# Designing a nanobody against the phosphohistidine phosphatase SixA

The site considered here, on the phosphohistidine phosphatase SixA from Peptoniphilus, is crowded with glutamates and aspartates, with small hydrophobic patches between them. Carboxylates hold water tightly, so a binder that covers them must repay the lost hydration with hydrogen bonds or salt bridges while also fitting the nonpolar surface.

Target sequence: MIYIIRHGKAEPHIKRDFDRELTEKGRVELKKNFEKFKEDFKSKNFKVYTSPYTRAVQTAEIFCDVFDTEYEILEELGFGNSGYADIVNKLGNDMDYILIGHQPYISEAIYKLTGANVAVKKGSIHRVG

Starting nanobody: QVQLQESGGGLVQAGGSLRLSCAASGTTFRWISIGWYRQAPGKQREWVAGIRFSGKTSYADFVKGRFTISRDNAKNTVFLQMNSLKPEDTAVYYCNRGGFRRPNPYYPWGKGTQVTVSS

Predicted structure:
């Protein structure tokens, strides 16, 4: 199973975009959403990758607290890289993956991999594999 | 981002105790997980203990039962209570955020705090 997650709601851009942080409301909503997701996602063998951008890392930190696991930075989940479909296609089939990233790369990858056009809200979770 | 500062190290006799502090400044402390690490001369930095923002703790096997990690959200501080100290606990101790056991390479290391345990 492969899931792509959009980072949570972040503060307005006031300095460098890389350092833009989640709002308090965004963090509360993520925790609640991830606790619900834990009821359905029962994998015993999965990895968490995140964009290096602060809001994505903070999303990963909340996910890993709820799931009692660790995350790794994957630079290709940031901006200015090739699309996320290529990342998904390079992943093995012998474990599950959680990818935390950004729009518009998430919509583009879902469309390329499944043919679907779906709404991708902040903090939303999408299965693509 | 959050900045972290270690303090509370010192010289102590074997069997003694120290309490280290990891004080956070910057954004919301209550949403960060903190790990303690140590580095002895000529050795690699190693994970010691961690505390998630939910309060869940974990310890390396070599310190389990002797060290206790805790957090005080009102003080924006994580503590490492170290009891029954041994000479092999001599190291510079660092705190860092990110992974529970695994440091985030985008988060810089602080200066650390020296712990020296005499026999």
């Amino acid at each position: 199973m492969i899931y792509i997650i959009r980072h949570g709601k972040a503060e307005p851009h006031i300095k460098r975009d890389f350092d833009r942080e989640l709002t308090e409301k965004g963090r509360v909503e993520l925790k609640k959403n991830f606790e619900k997701f834990k009821e359905d996602f029962k994998s015993k063998n999965f990895k968490v990758y995140t964009s290096p951008y602060t809001r994505a890392v903070q999303t990963a930190e909340i996910f890993c607290d709820v799931f009692d696991t660790e995350y790794e930075i994957l630079e290709e989940l940031g901006f200015g890289n090739s699309g996320y479909a290529d990342i998904v296609n390079k992943l093995g089939n012998d474990m599950d993956y959680i990818l935390i990233g950004h729009q518009p790369y998430i919509s583009e990858a879902i469309y390329k991999l499944t043919g679907a056009n779906v709404a991708v809200k902040k903090g939303s979770i999408h299965r693509v594999g | 981002q959050v900045q972290l500062q270690e303090s509370g190290g010192g010289l102590v006799q074997a069997g003694g105790s120290l309490r280290l502090s990891c004080a956070a400044s910057g954004t919301t402390f209550r949403w960060i997980s903190i790990g303690w690490y140590r580095q002895a001369p000529g050795k690699q930095r190693e994970w010691v203990a961690g505390i998630r923002f939910s309060g869940k703790t974990s310890y390396a096997d070599f310190v389990k039962g002797r060290f206790t990690i805790s957090r005080d959200n009102a003080k924006n501080t994580v503590f490492l209570q170290m009891n029954s100290l041994k000479p092999e606990d001599t190291a510079v101790y660092y705190c860092n955020r990110g992974g529970f056991r695994r440091p985030n390479p985008y988060y810089p290391w602080g200066k650390g705090t020296q712990v020296t345990v005499s026999s």

Every structure and binding effect described here is a computational prediction, not a measurement. Residues are numbered sequentially, without an antibody numbering scheme.

At the start, the binder's CDR1 lays Trp31 against target helices, CDR2 gathers around target Asp65 and Asp68, and CDR3 reaches along target Glu70 to Glu75. Each candidate is made from, and compared with, the best design so far, called the parent.

1. The predicted effect of R30S+S33D on binding is favorable. Binder position 30 gives up its salt bridge to target Glu24, and the new Asp33 sits near the like charge of target Glu61, so the local contacts do not explain the gain. It may arise elsewhere, as binder Lys56 and Arg101 form salt bridges with target Asp65 and Glu70, respectively. This candidate becomes the parent.

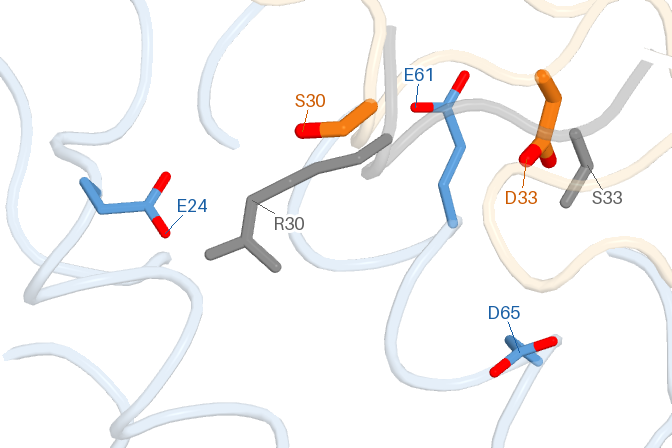
R30S+S33D near target Glu24, Glu61 and Asp65, with old side chains gray, new ones orange and target residues blue. Dashes in these pictures mark polar contacts in a single prediction; a bond that most other predictions lack is treated as absent in the text.

2. The F53W+K56R candidate is predicted to bind far less tightly than the parent. In CDR2, Trp53 keeps the phenylalanine's contacts with target Ile62 and Asp65 and adds Lys31, while Arg56 adds a salt bridge to target Asp68. These extra contacts leave the loss unexplained, and show that touching more of the target need not help.

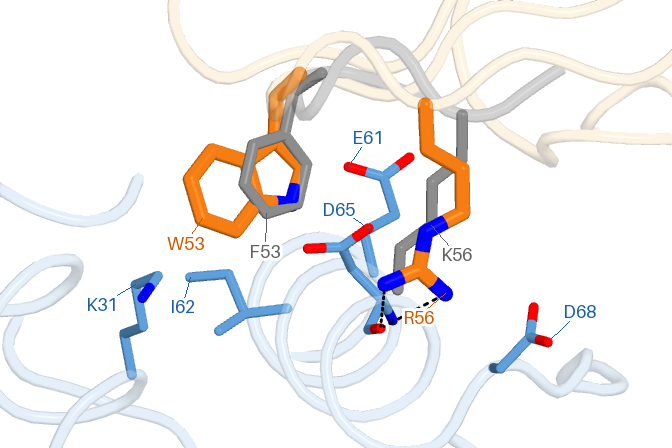
F53W+K56R with target Lys31, Ile62, Asp65 and Asp68.

3. For R101P+P103S+Y107F, computed binding is weaker than the parent's. In CDR3, Pro101 still rests against target Glu70 but cannot form arginine's salt bridge. Binder position 103 has no lasting contact either way, and Phe107 loses tyrosine's light touch on target Thr54. Binder Tyr106 also stops packing against target Glu75, suggesting that the disturbance spreads along the loop.

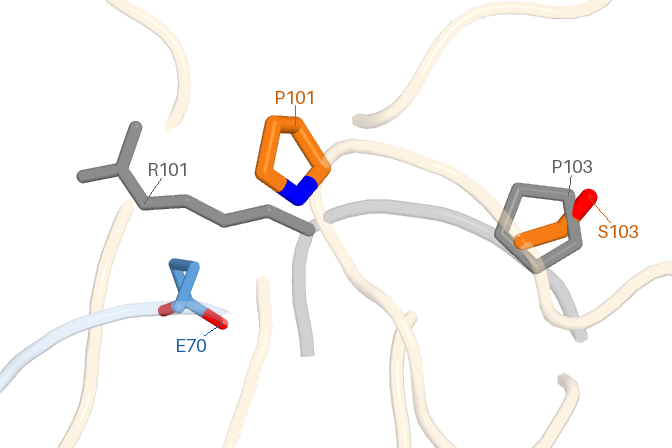
R101P+P103S with target Glu70.

4. Consider R52L+Y107H: predicted affinity is greatly lowered. In the parent, binder Arg52 lies against target Asp65 and hydrogen-bonds to the backbone of target Thr69, while binder Tyr107 grazes target Thr54. Leucine's side chain cannot donate that bond, a plausible cost, but the candidate has no reliable pose in which to check.

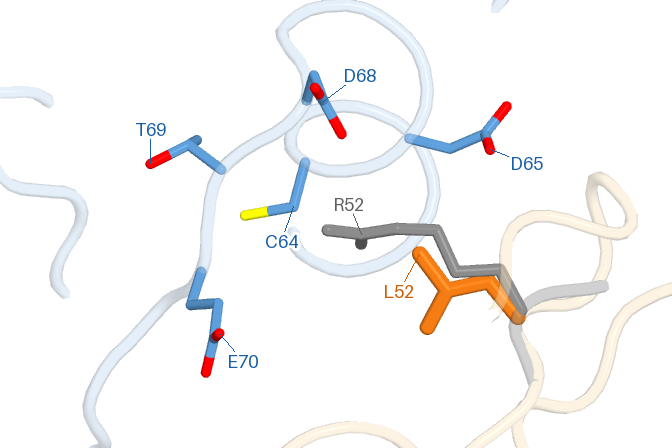
R52L laid onto the parent's pose, near target Asp65 and Thr69.

5. Following F53M+S54G+G98L, the modelled complex is much less stable. The binder gives up the ring that covers target Ile62 and Asp65 and the hydroxyl that bonds to that aspartate. It also gains bulk at position 98, close to target Glu61 and Tyr71. Any of these could matter, and the new arrangement is too uncertain to interpret.

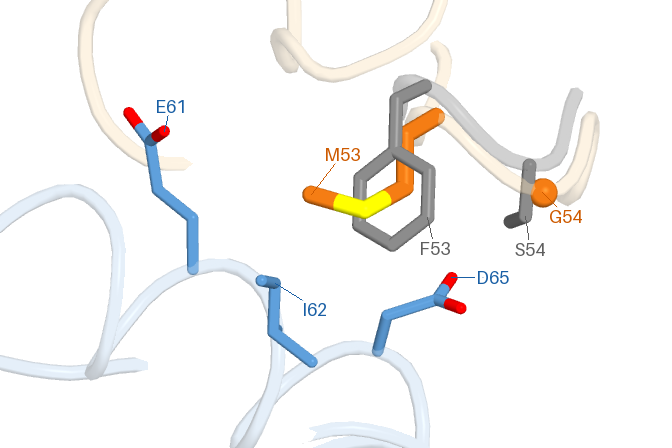
F53M+S54G with target Glu61, Ile62 and Asp65.

6. If the parent receives T27S+F53I+S54R, it is expected to bind far less strongly. The nanobody docks differently: its residue 53 leaves target Ile62 and Asp65 for Pro52 and Ile73, and its residue 54 trades a hydrogen bond to target Asp65 for a salt bridge to Glu61. Binder position 27 has no steady contact before or after, so the CDR2 substitutions seem the likelier cause.

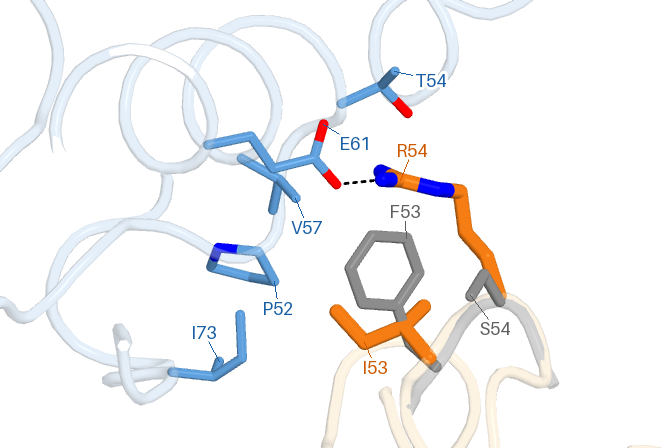
F53I+S54R near target Pro52, Glu61 and Ile73, with the parent laid onto the candidate's pose.

7. I32L+R101P has a favorable effect on predicted binding. Binder residue 32 makes no persistent target contact in either form. Pro101 again sacrifices the salt bridge to target Glu70, but binder Lys56 and Arg102 gain bridges to target Asp68 and Glu72, and the backbone of binder Gly99 bonds to target Tyr71. Proline may steady CDR3, although its presence in candidate 3 shows that it guarantees no gain. Both substitutions pass into the new parent.

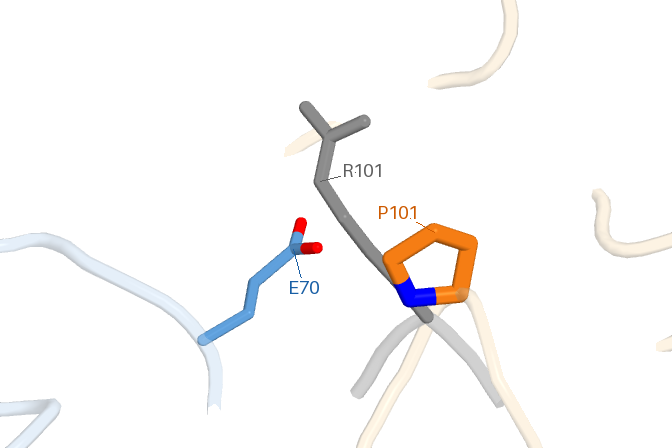
R101P beside target Glu70.

8. As modelled, R52K+G98W+R102K binds far less tightly than the parent. Binder Lys52 keeps the bond to target Thr69 and pairs with Glu70, but loses arginine's hold on target Cys64 and Asp65. Binder Lys102 lets go of target Glu72, while Trp98, replacing a glycine, leans on target Glu70. Charge is conserved, so the loss may reflect arginine's reach and multiple hydrogen-bond donors, tryptophan's bulk, or both.

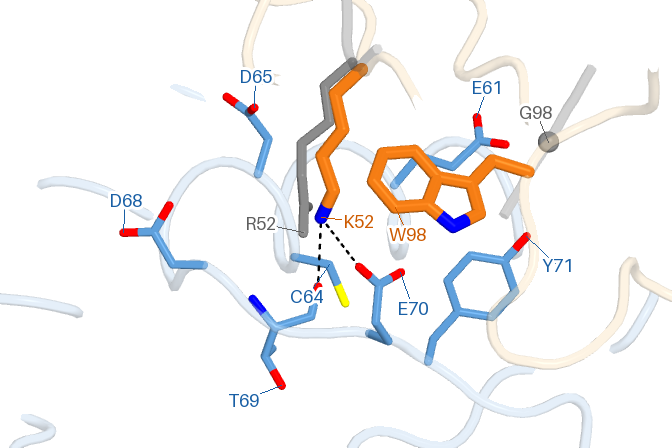
R52K+G98W with target Cys64, Asp65, Thr69 and Glu70.

9. With T28I+G99A+F100G, computed binding is stronger than the parent's. Binder Thr28 only brushes target Arg27, whereas Ile28 packs against target Glu24, whose methylene groups can suit a nonpolar neighbor. In CDR3, Ala99 loses the backbone bond to target Tyr71, and Gly100 grazes target Glu70 just as phenylalanine does. Binder Trp31 gains packing on target Lys31, and binder Arg52 a salt bridge to target Glu70, so the benefit may be shared. This candidate is the new parent.

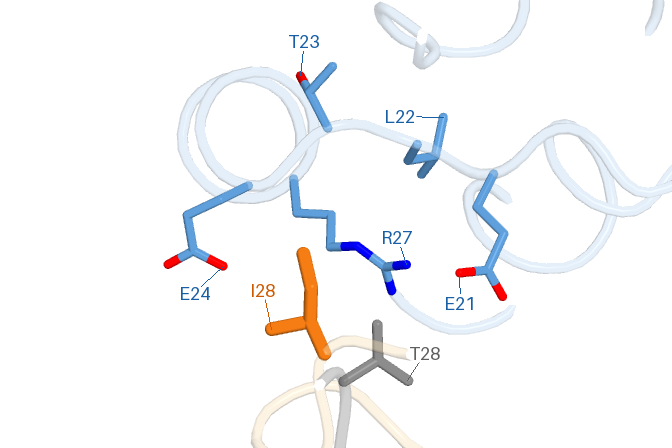
T28I with target Glu21, Glu24 and Arg27.

10. Consider P105A+Y107F: relative to the parent, predicted affinity is lowered. These CDR3 positions lose only faint contacts, with target Ile73 and with target Thr54 and Val57, respectively. Between them, however, binder Tyr106 loses its hydrogen bond and packing with target Glu75 and settles against Ile73. As in candidate 3, which shares Y107F, its neighbors may help to aim it.

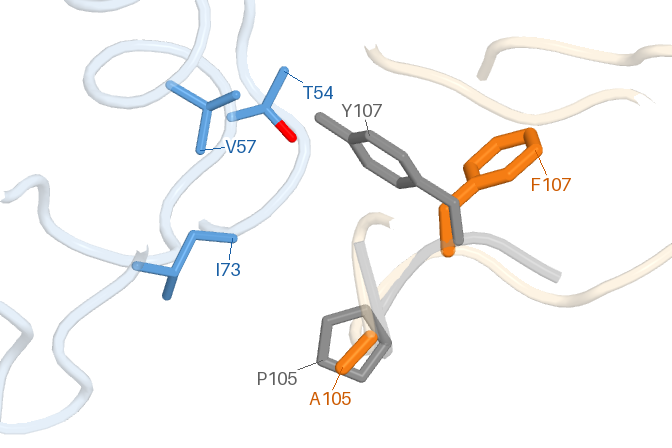
P105A+Y107F with target Thr54, Val57 and Ile73.

11. Following G26R+R52H+G98L, the complex is predicted to be much less stable, and no dependable pose emerges. The two binder glycines lie at the edge of contact with target Glu21 and Glu61. Histidine, shorter than arginine and mostly neutral, probably cannot reproduce binder Arg52's bonds to the backbone of target Cys64 and Thr69 or its bridge to Glu70.

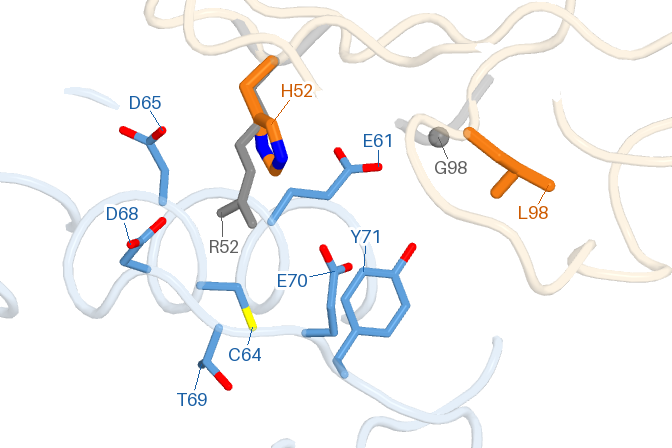
R52H+G98L laid onto the parent's pose, near target Glu61, Cys64, Thr69 and Glu70.

12. Given F53W+K56H, the nanobody is expected to bind far less strongly. Binder Lys56 holds target Asp65 through packing, a salt bridge and a bond to its backbone, whereas His56 scarcely reaches it. Binder Trp53 again extends to target Lys31, which binder Trp31 now releases. The two rings may compete, and new bridges from binder Arg52 to target Asp65 and Asp68 apparently do not compensate.

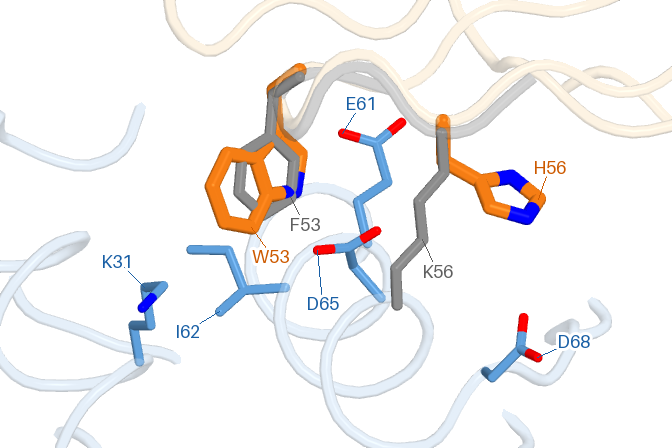
F53W+K56H with target Lys31, Ile62, Asp65 and Asp68.

13. The computed effect of R97Y+G98N is strongly detrimental. These CDR3 residues merely exchange glancing contacts, position 97 moving from target Glu21 to Glu61 and position 98 from target Glu61 to Tyr71. Farther off, binder Thr27 loses its hydrogen bond to target Glu21, and binder Ile28 and Lys56 lose packing. The base of CDR3 may therefore influence how the other loops sit.

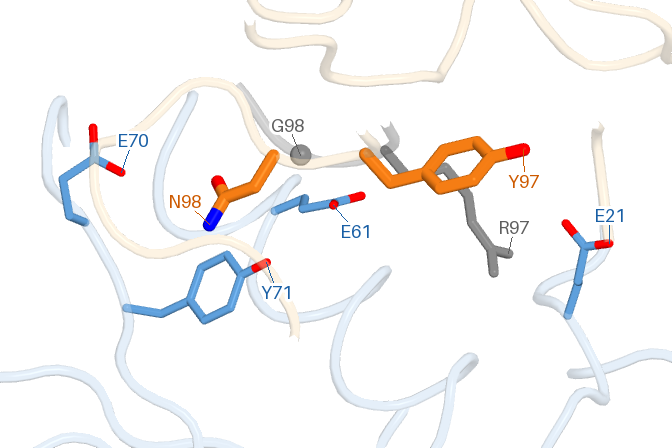
R97Y+G98N with target Glu21, Glu61 and Tyr71.

14. The D33E+R52V candidate is predicted to bind much less tightly, and cannot be placed on the target with confidence. Binder Asp33 lies against target Glu61 in the parent, so a longer acid could increase repulsion. Valine, meanwhile, offers none of binder Arg52's polar links to target Cys64, Thr69 and Glu70.

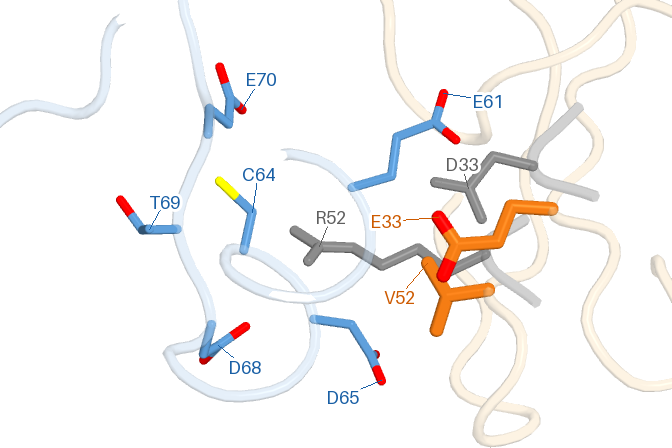
D33E+R52V with target Glu61, Cys64, Thr69 and Glu70.

15. For I28L+W31N, modelled binding is weaker than the parent's. Binder Trp31 spans target Glu24, Arg27, Val28, Lys31 and Ile62. Its replacement hydrogen-bonds to target Glu24 and Arg27 but packs only on Arg27, and binder Leu28 merely skims the glutamate that isoleucine covers. Added hydrogen bonding seems a poor exchange for broad nonpolar contact here.

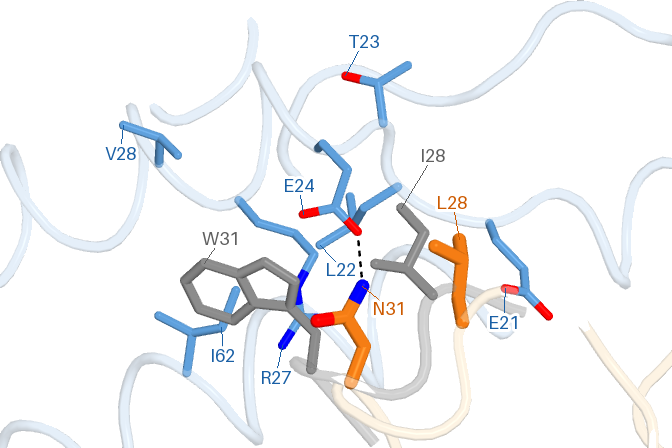
I28L+W31N with target Glu24, Arg27, Val28 and Ile62.

16. Consider G26P+F53N+R97F: predicted affinity falls sharply, with no trustworthy pose. Binder positions 26 and 97 have only marginal contact with target Glu21 in the parent, while asparagine at binder position 53 is a poor chemical match for target Ile62. Proline's backbone restriction and the lost positive charge could also contribute.

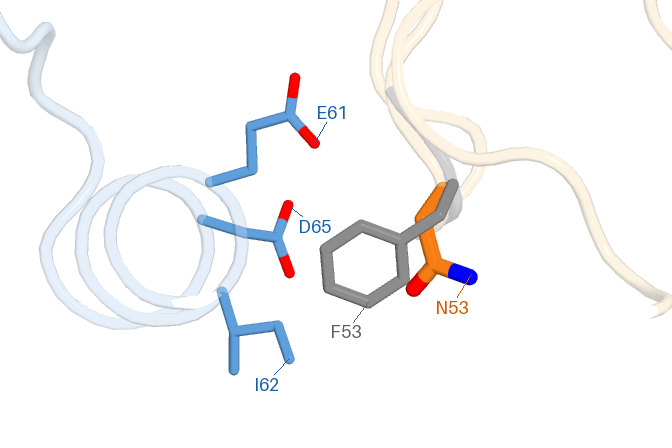
F53N laid onto the parent's pose, near target Glu61, Ile62 and Asp65.

17. Following G98D+G100S, the computed complex is far less stable. Binder Ser100 grazes target Glu70 as glycine does, while position 98 shifts its light contact from target Glu61 to Tyr71. Binder Asp33 and Lys56 lose packing on target Glu61 and Asp65. Repulsion is possible, but candidates with neutral residues at 98 also fare badly, suggesting a need for glycine's small size or flexibility.

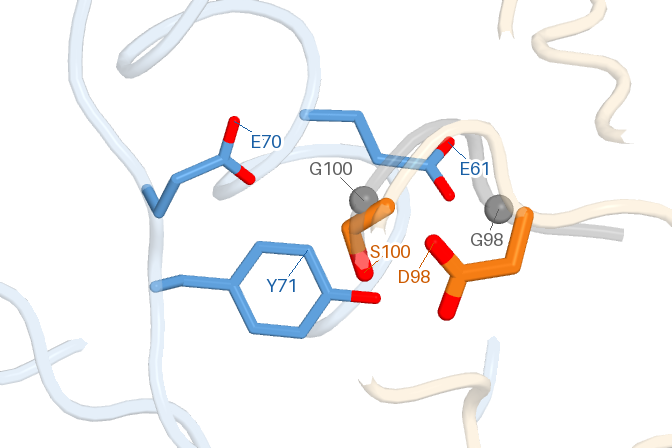
G98D+G100S with target Glu61, Glu70 and Tyr71.

The best design overall is candidate 9, which carries T28I+R30S+I32L+S33D+G99A+F100G+R101P. It is predicted to bind far better than the starting nanobody, through a confidently modelled interface.

Final nanobody: QVQLQESGGGLVQAGGSLRLSCAASGTIFSWLDIGWYRQAPGKQREWVAGIRFSGKTSYADFVKGRFTISRDNAKNTVFLQMNSLKPEDTAVYYCNRGAGPRPNPYYPWGKGTQVTVSS

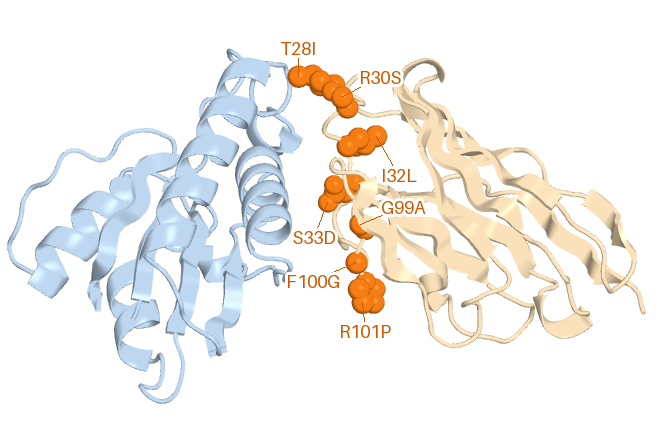
The final complex, with the target pale blue, the binder pale orange and side chains that differ from the start as orange spheres.

Because substitutions always come in groups here, preferences at single positions remain inferences. The predictions favor nonpolar cover for the target's helices: binder Ile28 on target Glu24, a broad tryptophan at binder position 31, and phenylalanine at 53 over target Ile62. Around target Asp65 they favor hydrogen-bond donors and positive charge, supplied by binder Arg52, Ser54 and Lys56. In CDR3 they favor Arg102 paired with target Glu72, and Tyr106 held against target Phe18, Pro52 and Glu75.

The predictions disfavor replacing binder Arg52, Phe53 or Gly98, since every candidate that does so fares much worse, even when the new residue is chemically similar. They also argue against shrinking binder Trp31 or disturbing the neighbors of binder Tyr106. On this acidic site, they favor well-placed charges and closely fitting side chains over simply adding positive charge or bulk.